Mutations in a nanobody designed against a pyridoxamine 5'-phosphate oxidase family protein

The target is a pyridoxamine 5'-phosphate oxidase family protein from Actinomycetes.

Target sequence: MMPRRHQITMTPAEIADFLDREKTLVLGVQRPEAPHLTAMWFVRRGSDLLLWTYARSQKAVSARRHGRASVLVESGTTYETLQGLSADCDVEIVEDPDDVLAIGAAIADRYGSAMLSADSADGRAAELRAAGRRRIGLVLHPTRYRTWDHRKLGATTTTTAT

Starting nanobody, numbered sequentially along the chain: QVQLVESGGGLVQAGDSLRLACAASGITSRLKVMGWFRQAPGKEREYIARIRISIQVAYYADSVKGRYTISRDNAKNTAYLQMNSLKPEDTANYYCAAALKSSSGTSVEDYDYWGQGTQVTVSS

Backbone model:
Amino acid sequence: MMPRRHQITMTPAEIADFLDREKTLVLGVQRPEAPHLTAMWFVRRGSDLLLWTYARSQKAVSARRHGRASVLVESGTTYETLQGLSADCDVEIVEDPDDVLAIGAAIADRYGSAMLSADSADGRAAELRAAGRRRIGLVLHPTRYRTWDHRKLGATTTTTAT
Amino acid sequence: QVQLVESGGGLVQAGDSLRLACAASGITSRLKVMGWFRQAPGKEREYIARIRISIQVAYYADSVKGRYTISRDNAKNTAYLQMNSLKPEDTANYYCAAALKSSSGTSVEDYDYWGQGTQVTVSS
Repeated sequence: MMPRRHQITMTPAEIADFLDREKTLVLGVQRPEAPHLTAMWFVRRGSDLLLWTYARSQKAVSARRHGRASVLVESGTTYETLQGLSADCDVEIVEDPDDVLAIGAAIADRYGSAMLSADSADGRAAELRAAGRRRIGLVLHPTRYRTWDHRKLGATTTTTAT
Repeated sequence: QVQLVESGGGLVQAGDSLRLACAASGITSRLKVMGWFRQAPGKEREYIARIRISIQVAYYADSVKGRYTISRDNAKNTAYLQMNSLKPEDTANYYCAAALKSSSGTSVEDYDYWGQGTQVTVSS
């Protein structure tokens, strides 16, 4: 029997926890022939998702043209552990260099030495400034969520301690 | 239209702390920046701090850096200014400001809406 949708949906707190745990977001932007999909690092701020990308990328061009994007974040390798979130988002473009750098810094704080490798604070700041050149920020404002957490079925159907 | 109402001003002694609040009401969903300015008698209005709403990043004037903290409660549409280690030189009328453009910075002209101000007086 297929689970009823509402039994496995995430609460707002569960959405926040899931987005803070998962590292990669798939960004979908509109194109004439087919959507453009890319995996992105991101950081959550309240209900908003912060990204940055090169200003001349397809992501930036499409987001600027349409003001809309879709996101997908998912995890799990078995039916019983599937978790996911899909959202329709309004897109805010951020071009002020200090604000772009602040977004980059927030992402760097989340991903650490995978993004910035210099040993000193000044070296990391210079590295961040270099990475931010020719980039813009994207602030995604979710307007509609679709969520699923199959662990809720496992917790409901697993009544014995093991 | 947006209305801004400041509160929390008063008379304190040097070294004290004070917390100002700025409640925003009306059509607030388009606001991108909230900030604080101050004006001492006979001086021009001086930038103090601002917060970028969507990215939740704060910026400060050098004169208050390390002593003041701006924050925002998005659910209440309220910005706060925590002022620590107050000096007589901090005596001023403090104004909340808000802007519709995310590029708004440190100039009075960058801000679209203003509160009426709240007086902070720091005695020695």

All structures and binding effects described here are predicted by computation rather than measured.

1. With arginine in place of Lys32 and alanine in place of Val108, the nanobody probably binds the target better. In CDR1, Arg32 keeps the salt bridge to target Glu92 and now also lies against that residue and target His141, plausibly helped by its broad guanidinium group. Binder Tyr59 gains packing on target Asp99. Position 108 in CDR3 makes no lasting contact, though its effect is not separated. Both mutations are kept in the parent, the best design so far.

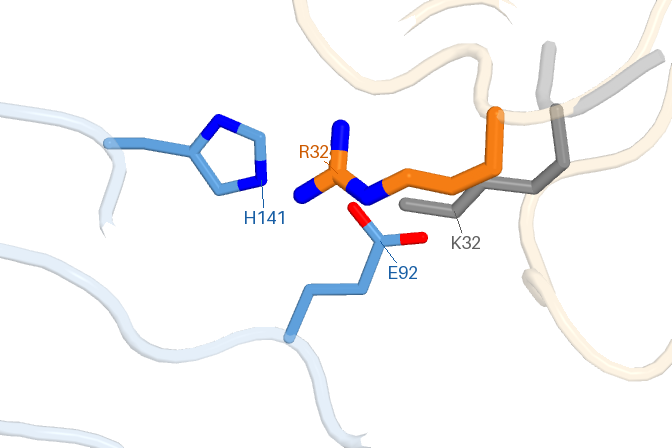
Arginine in place of Lys32 near target Glu92 and His141, with the old side chain gray, the new one orange and target residues blue. These views use one predicted model apiece and draw its polar contacts as dashes; some don't hold up in repeat predictions, and the text doesn't count them.

2. Glutamine in place of Arg32 and threonine in place of Ile55 are computed to be strongly negative for binding. No reliable pose emerges. Glutamine lacks the charge that pairs with target Glu92, and the smaller, polar threonine in CDR2 may fit poorly where isoleucine meets target Leu50, Asp99 and Ile103.

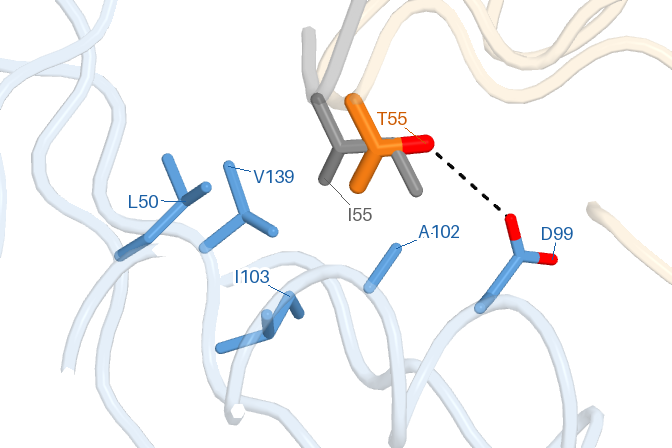
Threonine in place of Ile55, near target Leu50, Asp99 and Ile103.

3. A binder with proline in place of Ser54 and tyrosine in place of Ser102 is predicted to be much weaker than the parent. Its placement is uncertain. Both parent serines hydrogen-bond to target Glu92, and Ser102 in CDR3 also bonds to the backbone of target Ile93. Proline has no hydroxyl, and tyrosine may be too bulky.

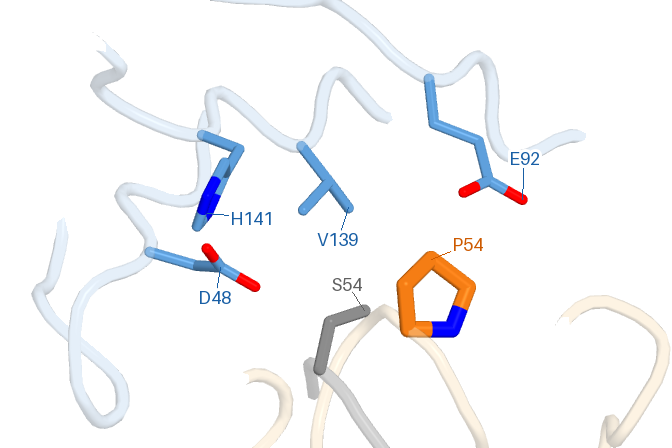
Proline in place of Ser54, near target Asp48, Glu92 and Val139.

4. With asparagine in place of Arg52 and arginine in place of Ser107, predicted binding strength is higher than the parent's. Asn52 in CDR2 still rests on target Asp99, exchanging a salt bridge for a hydrogen bond, while binder Arg50 gains a salt bridge to target Asp98. Arg107 in CDR3 has no persistent partner. The Arg50 pairing may compensate for the lost one. Both mutations carry forward.

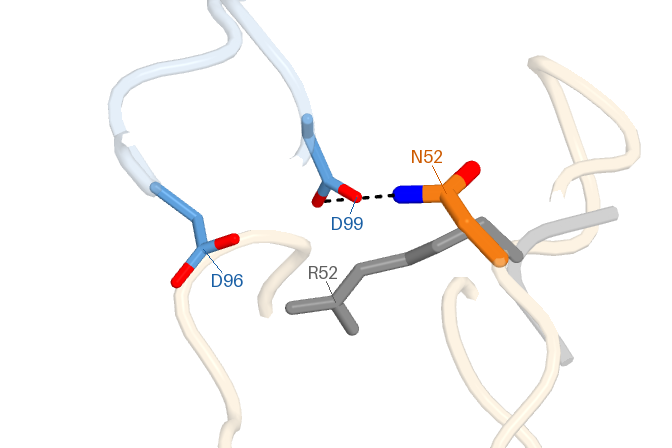
Asparagine in place of Arg52, near target Asp96 and Asp99.

5. With lysine in place of Arg32, tyrosine in place of Asn52, phenylalanine in place of Tyr59 and glycine in place of Ser102, binding probably stays about the same. The pose, however, changes. Lys32 pairs with target Asp96 and Asp98 instead of Glu92, and the Gly102 backbone bonds to Asp98. Positions 52 and 59 give up hydrogen bonds to target Asp99 and settle on target Ala102, with Phe59 also covering Ala105 and Ala106. Nonpolar packing may offset the polar losses. The parent is retained.

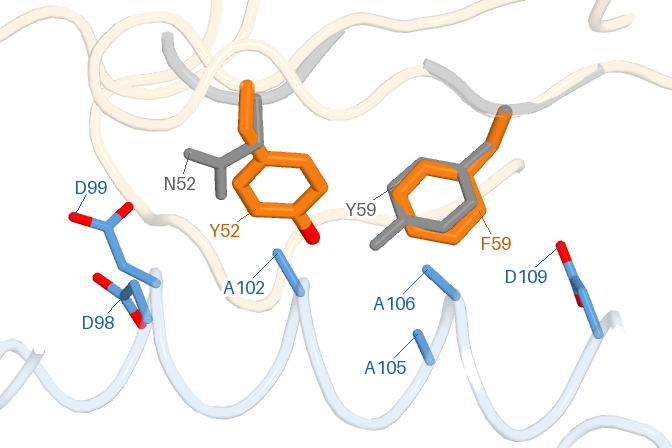
Phenylalanine in place of Tyr59 and tyrosine in place of Asn52, near target Asp99, Ala102, Ala105 and Ala106, with the old binder overlaid on the new pose.

6. The computed effect of leucine in place of Ser102 and glutamine in place of Ser104 is a large loss of binding. No dependable complex is obtained. In the parent, these CDR3 serines only graze target Asp96 and, for Ser102, Asp99. Such light contacts do not explain the loss, although larger side chains might crowd the loop.

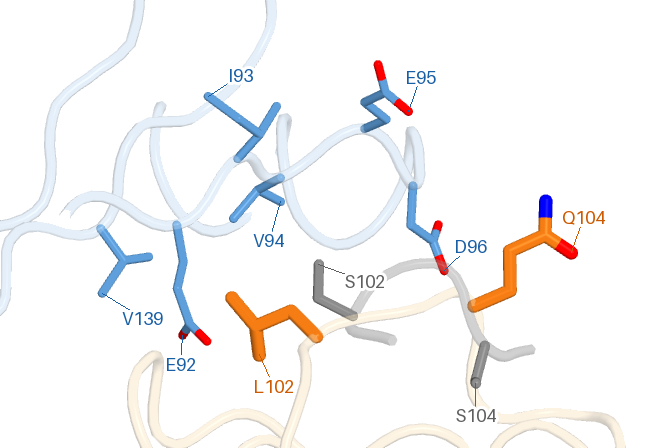
Leucine in place of Ser102 and glutamine in place of Ser104, near target Glu92 through Asp96.

7. A binder with isoleucine in place of Leu31, histidine in place of Asn52, glutamate in place of Gln56 and threonine in place of Val57 is predicted to be stronger than the parent. The hydrogen bond from position 52 moves from target Asp99 to Glu92. Thr57 bonds to Asp99, whereas valine lay against target Ala102. Ile31 makes no stable contact, and Glu56 only brushes target Arg45. Binder Arg32 gains a hydrogen bond and packing with target His141, binder Ser54 leaves target Glu92 and Val139 to bond with Asp48, and binder Arg50 loses target Asp98. The rearranged network may suit these carboxylates better, but no single mutation can be credited. All four carry forward.

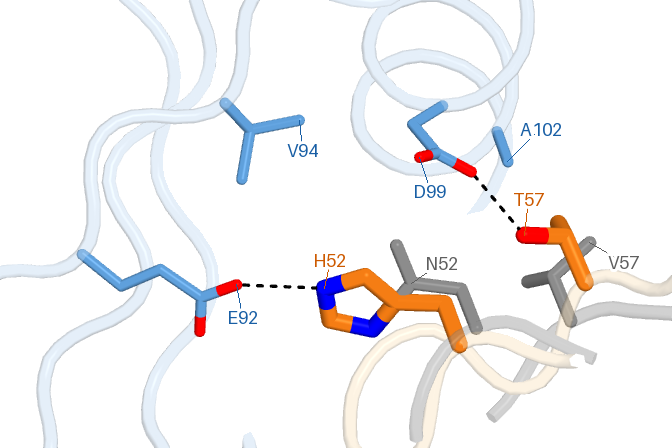
Histidine in place of Asn52 and threonine in place of Val57, near target Glu92, Asp99 and Ala102.

8. With glutamate in place of Ser54 and histidine in place of Ser102, modelled binding strength is far below the parent's. The variant cannot be placed with confidence. Glutamate would probably be repelled by target Asp48, which accepts the Ser54 hydrogen bond, and histidine may not fit where Ser102 bonds to target Glu92.

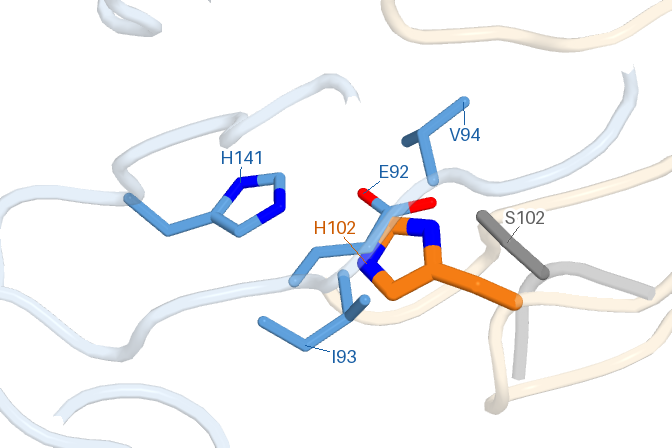
Histidine in place of Ser102, overlaid on the parent's pose near target Glu92, Ile93 and Val94.

9. With lysine in place of Arg50 and asparagine in place of Ser104, binding probably persists about unchanged. Lys50 in CDR2 preserves the salt bridge that arginine makes to target Asp96 in this parent, suggesting that either positive side chain serves. Position 104 loses a marginal contact with Asp96, and binder Thr57 gains packing on target Ala102. Neither mutation is kept.

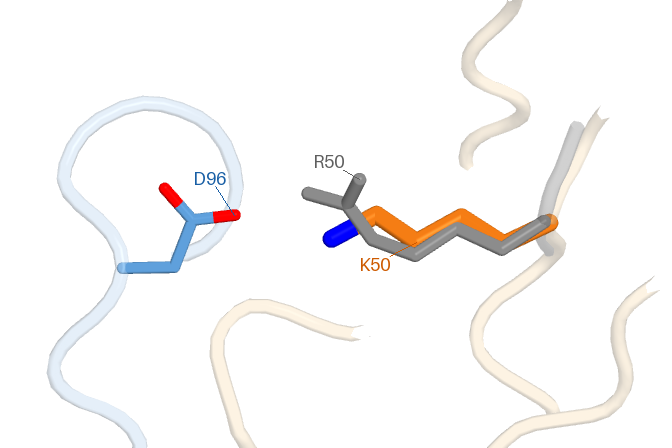
Lysine in place of Arg50, near target Asp96.

10. Arginine in place of His52 and glycine in place of Ala58 are computed to be negative for binding. Arg52 replaces the hydrogen bond to target Glu92 with salt bridges to Glu92 and Asp99, and lies against target Val94 and Asp99. Binder Tyr59, however, loses a hydrogen bond to Asp99. Arginine may compete for that carboxylate, or glycine, which has no regular target contact, may loosen CDR2.

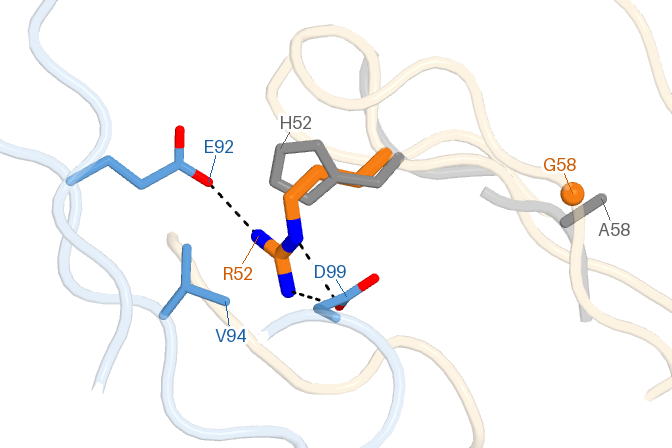
Arginine in place of His52 and glycine in place of Ala58, near target Glu92, Val94 and Asp99.

11. A binder with lysine in place of Arg32 and valine in place of Ile55 is expected to be weaker than the parent. Lys32 still touches target Glu92 but loses the salt bridge and the contacts with target His141. Ile55 reaches target Val94, Asp99, Ala102, Ile103 and Val139, of which the shorter valine keeps only Ile103. Binder Ser54 shifts its packing from target Asp48 to Val139, and binder His52 gains packing on Asp99, apparently too little to compensate.

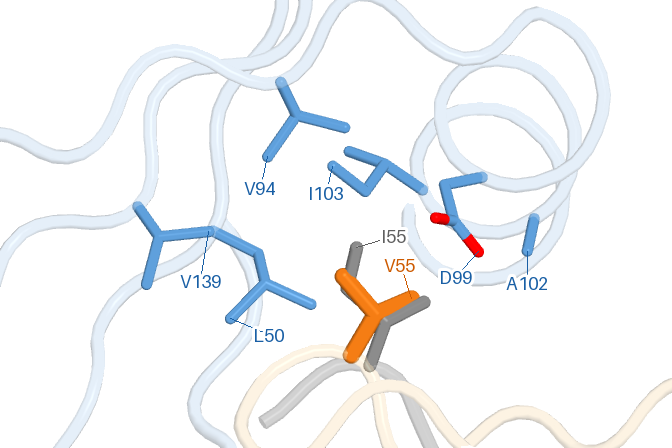
Valine in place of Ile55, near target Val94, Ile103 and Val139.

12. With isoleucine in place of Val33 and arginine in place of Lys101, predicted binding strength exceeds the parent's. Neither position, in CDR1 and CDR3 respectively, holds a lasting target contact before or after, so the contacts do not explain the gain. Both mutations carry forward.

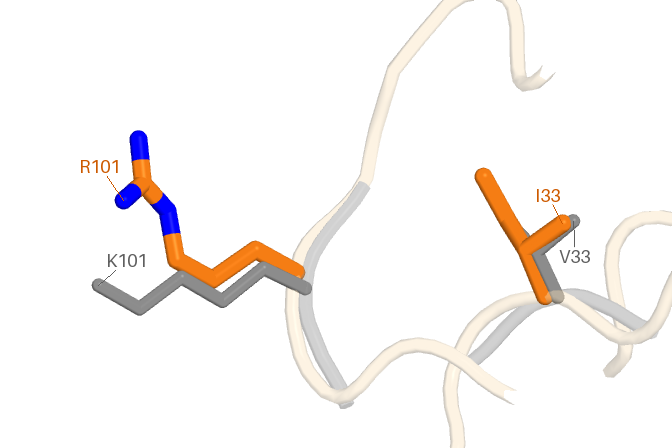
Isoleucine in place of Val33 and arginine in place of Lys101, with no target residue near enough to draw.

13. With isoleucine in place of Arg32, glutamate in place of Ser54, alanine in place of Thr57 and asparagine in place of Ser102, binding probably deteriorates sharply. No trustworthy pose results. The replaced residues supply the salt bridge to target Glu92 and hydrogen bonds to target Asp48, Asp99 and Glu92, so the loss plausibly reflects broad disruption of the polar network.

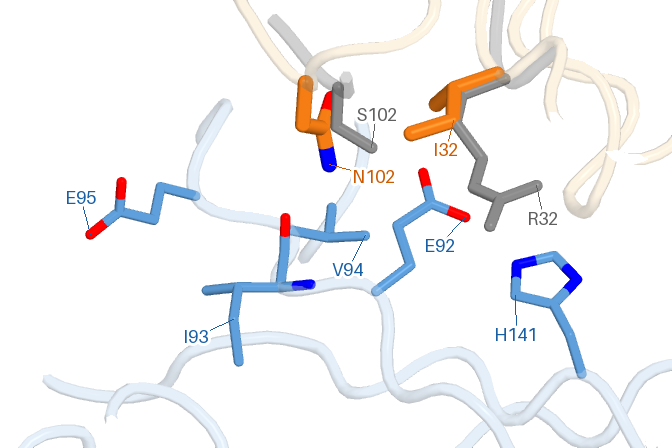
Asparagine in place of Ser102 and isoleucine in place of Arg32, overlaid on the parent's pose near target Glu92, Val94 and His141.

14. Asparagine in place of Thr57 and lysine in place of Ser102 give a strongly negative computed outcome. Asn57 keeps a hydrogen bond to target Asp99 and adds contacts with target Ala102 and the Asp98 backbone. Lys102 leaves target Glu92 and Val94 for a salt bridge with Glu95, but comes close to target Arg64. That like charge and the lost serine contacts may outweigh the gains.

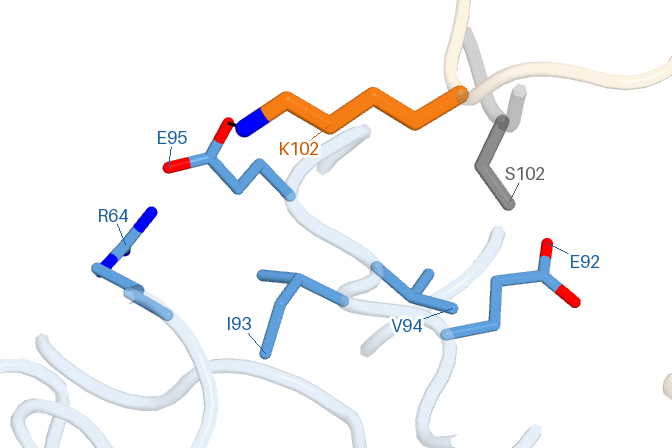
Lysine in place of Ser102, near target Arg64, Glu92 and Glu95.

15. A binder with leucine in place of His52, threonine in place of Ala58, lysine in place of Arg107 and glutamate in place of Asp110 is predicted to be far weaker than the parent. Its pose is unresolved. Of the replaced residues, only His52 consistently contacts the target. Leucine cannot make its hydrogen bond to target Glu92, a plausible cause that this step does not isolate.

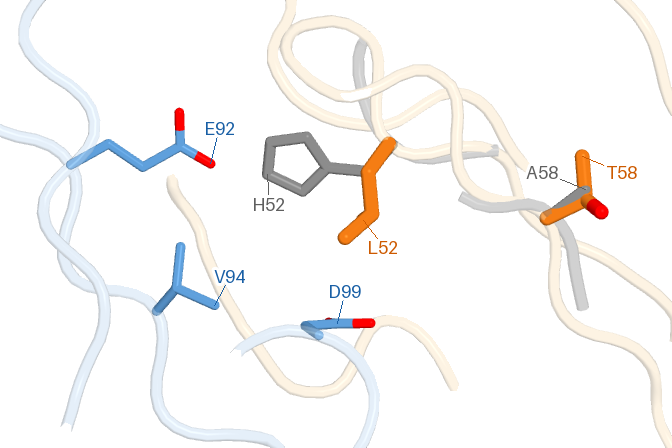
Leucine in place of His52 and threonine in place of Ala58, near target Glu92, Val94 and Asp99.

16. With lysine in place of Arg32 and asparagine in place of His52, modelled binding strength is much lower than the parent's. Lys32 keeps the salt bridge to target Glu92 but loses target His141, and Asn52 bonds to target Asp99 instead of Glu92. Binder Arg50 loses its current salt bridge to Asp99, while binder Ser54 and Ile55 lose packing on target Asp48 and Val139, respectively. New contacts from binder Glu56, Thr57 and Tyr59 apparently do not compensate. Asn52 accompanies a gain in step 4, so its value may depend on its neighbours and on what it replaces.

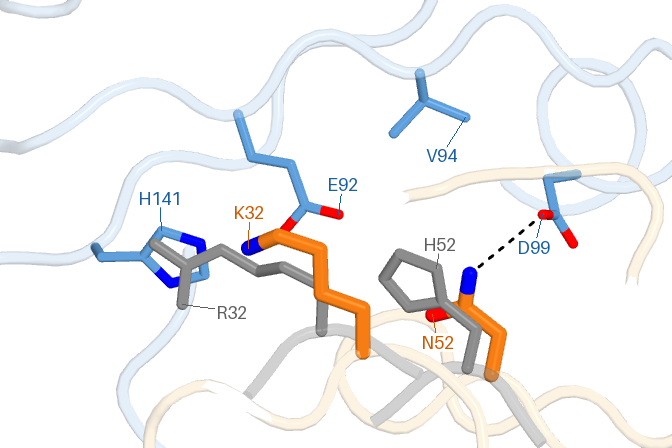
Lysine in place of Arg32 and asparagine in place of His52, near target Glu92, Asp99 and His141.

17. With glutamate in place of His52 and glycine in place of Ser103, binding probably weakens greatly. No convincing pose is found. Glutamate replaces a hydrogen-bond partner of target Glu92 with a like charge, which could repel it. Ser103 only skims target Asp96 and Asp99, though glycine may make CDR3 more flexible.

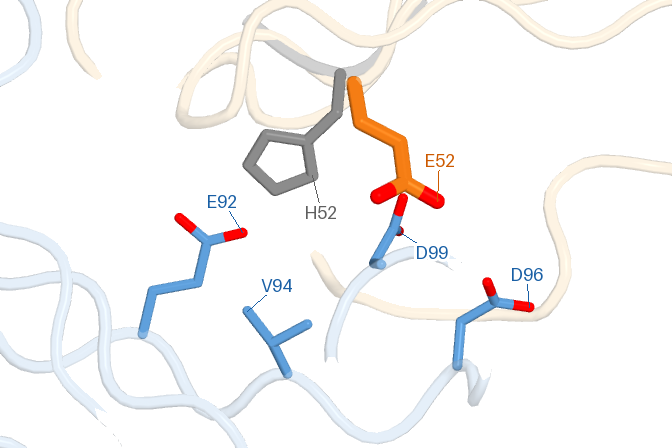
Glutamate in place of His52, overlaid on the parent's pose near target Glu92, Asp96 and Asp99.

18. Glutamate in place of Ser54 and threonine in place of Tyr59 are computed to be strongly negative for binding. Glu54 stays against target Asp48, but the hydrogen bond gives way to adjacent negative charges. Tyr59 bonds to target Asp96 and Asp99 and lies across Asp96 and Asp98, whereas the short threonine scarcely reaches Asp98. Both changes plausibly contribute, despite new packing of binder Thr57 on Asp98. The parent is retained.

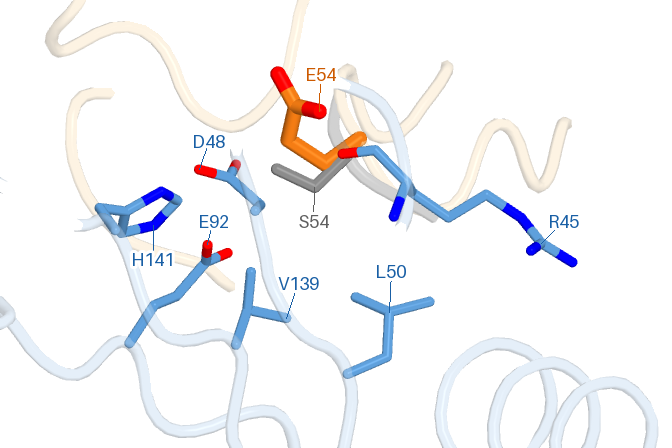
Glutamate in place of Ser54, near target Arg45, Asp48 and Glu92.

The best design is that of step 12, which also carries the mutations retained from steps 1, 4 and 7, with histidine at position 52. It is predicted to bind far better than the starting nanobody, and its interface is modelled with confidence.

Final sequence: QVQLVESGGGLVQAGDSLRLACAASGITSRIRIMGWFRQAPGKEREYIARIHISIETAYYADSVKGRYTISRDNAKNTAYLQMNSLKPEDTANYYCAAALRSSSGTRAEDYDYWGQGTQVTVSS

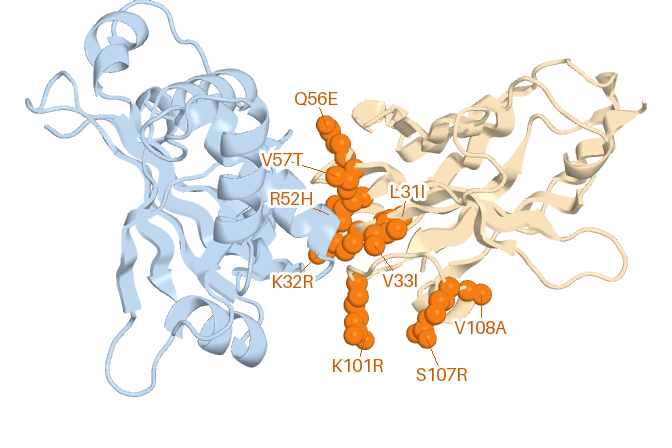
The final complex, with the target pale blue, the binder pale orange and side chains that differ from the start as orange spheres.

The predictions favor a binder that offers positive charges and hydrogen-bond donors to a largely acidic site. On the target's strands, Glu92 is held by arginine at binder position 32, which also covers target His141, by histidine at 52 and by serine at 102. Serine at binder position 54 bonds to target Asp48. On the target's helix, Asp99 is met by arginine at binder position 50, threonine at 57 and tyrosine at 59, whose ring also covers target Asp96 and Asp98. Lysine appears tolerable at 50. Isoleucine at binder position 55 supplies nonpolar packing against target Val94, Ile103 and Val139.

Because every step combines mutations, preferences at single positions remain inferences. In this pose, the predictions disfavor acidic residues at binder positions 52 and 54, side chains larger than serine at 102, smaller ones at 55 and 59, and replacement of Arg32, even by lysine. They favor preserving the hydrogen-bond network over adding salt bridges at its expense.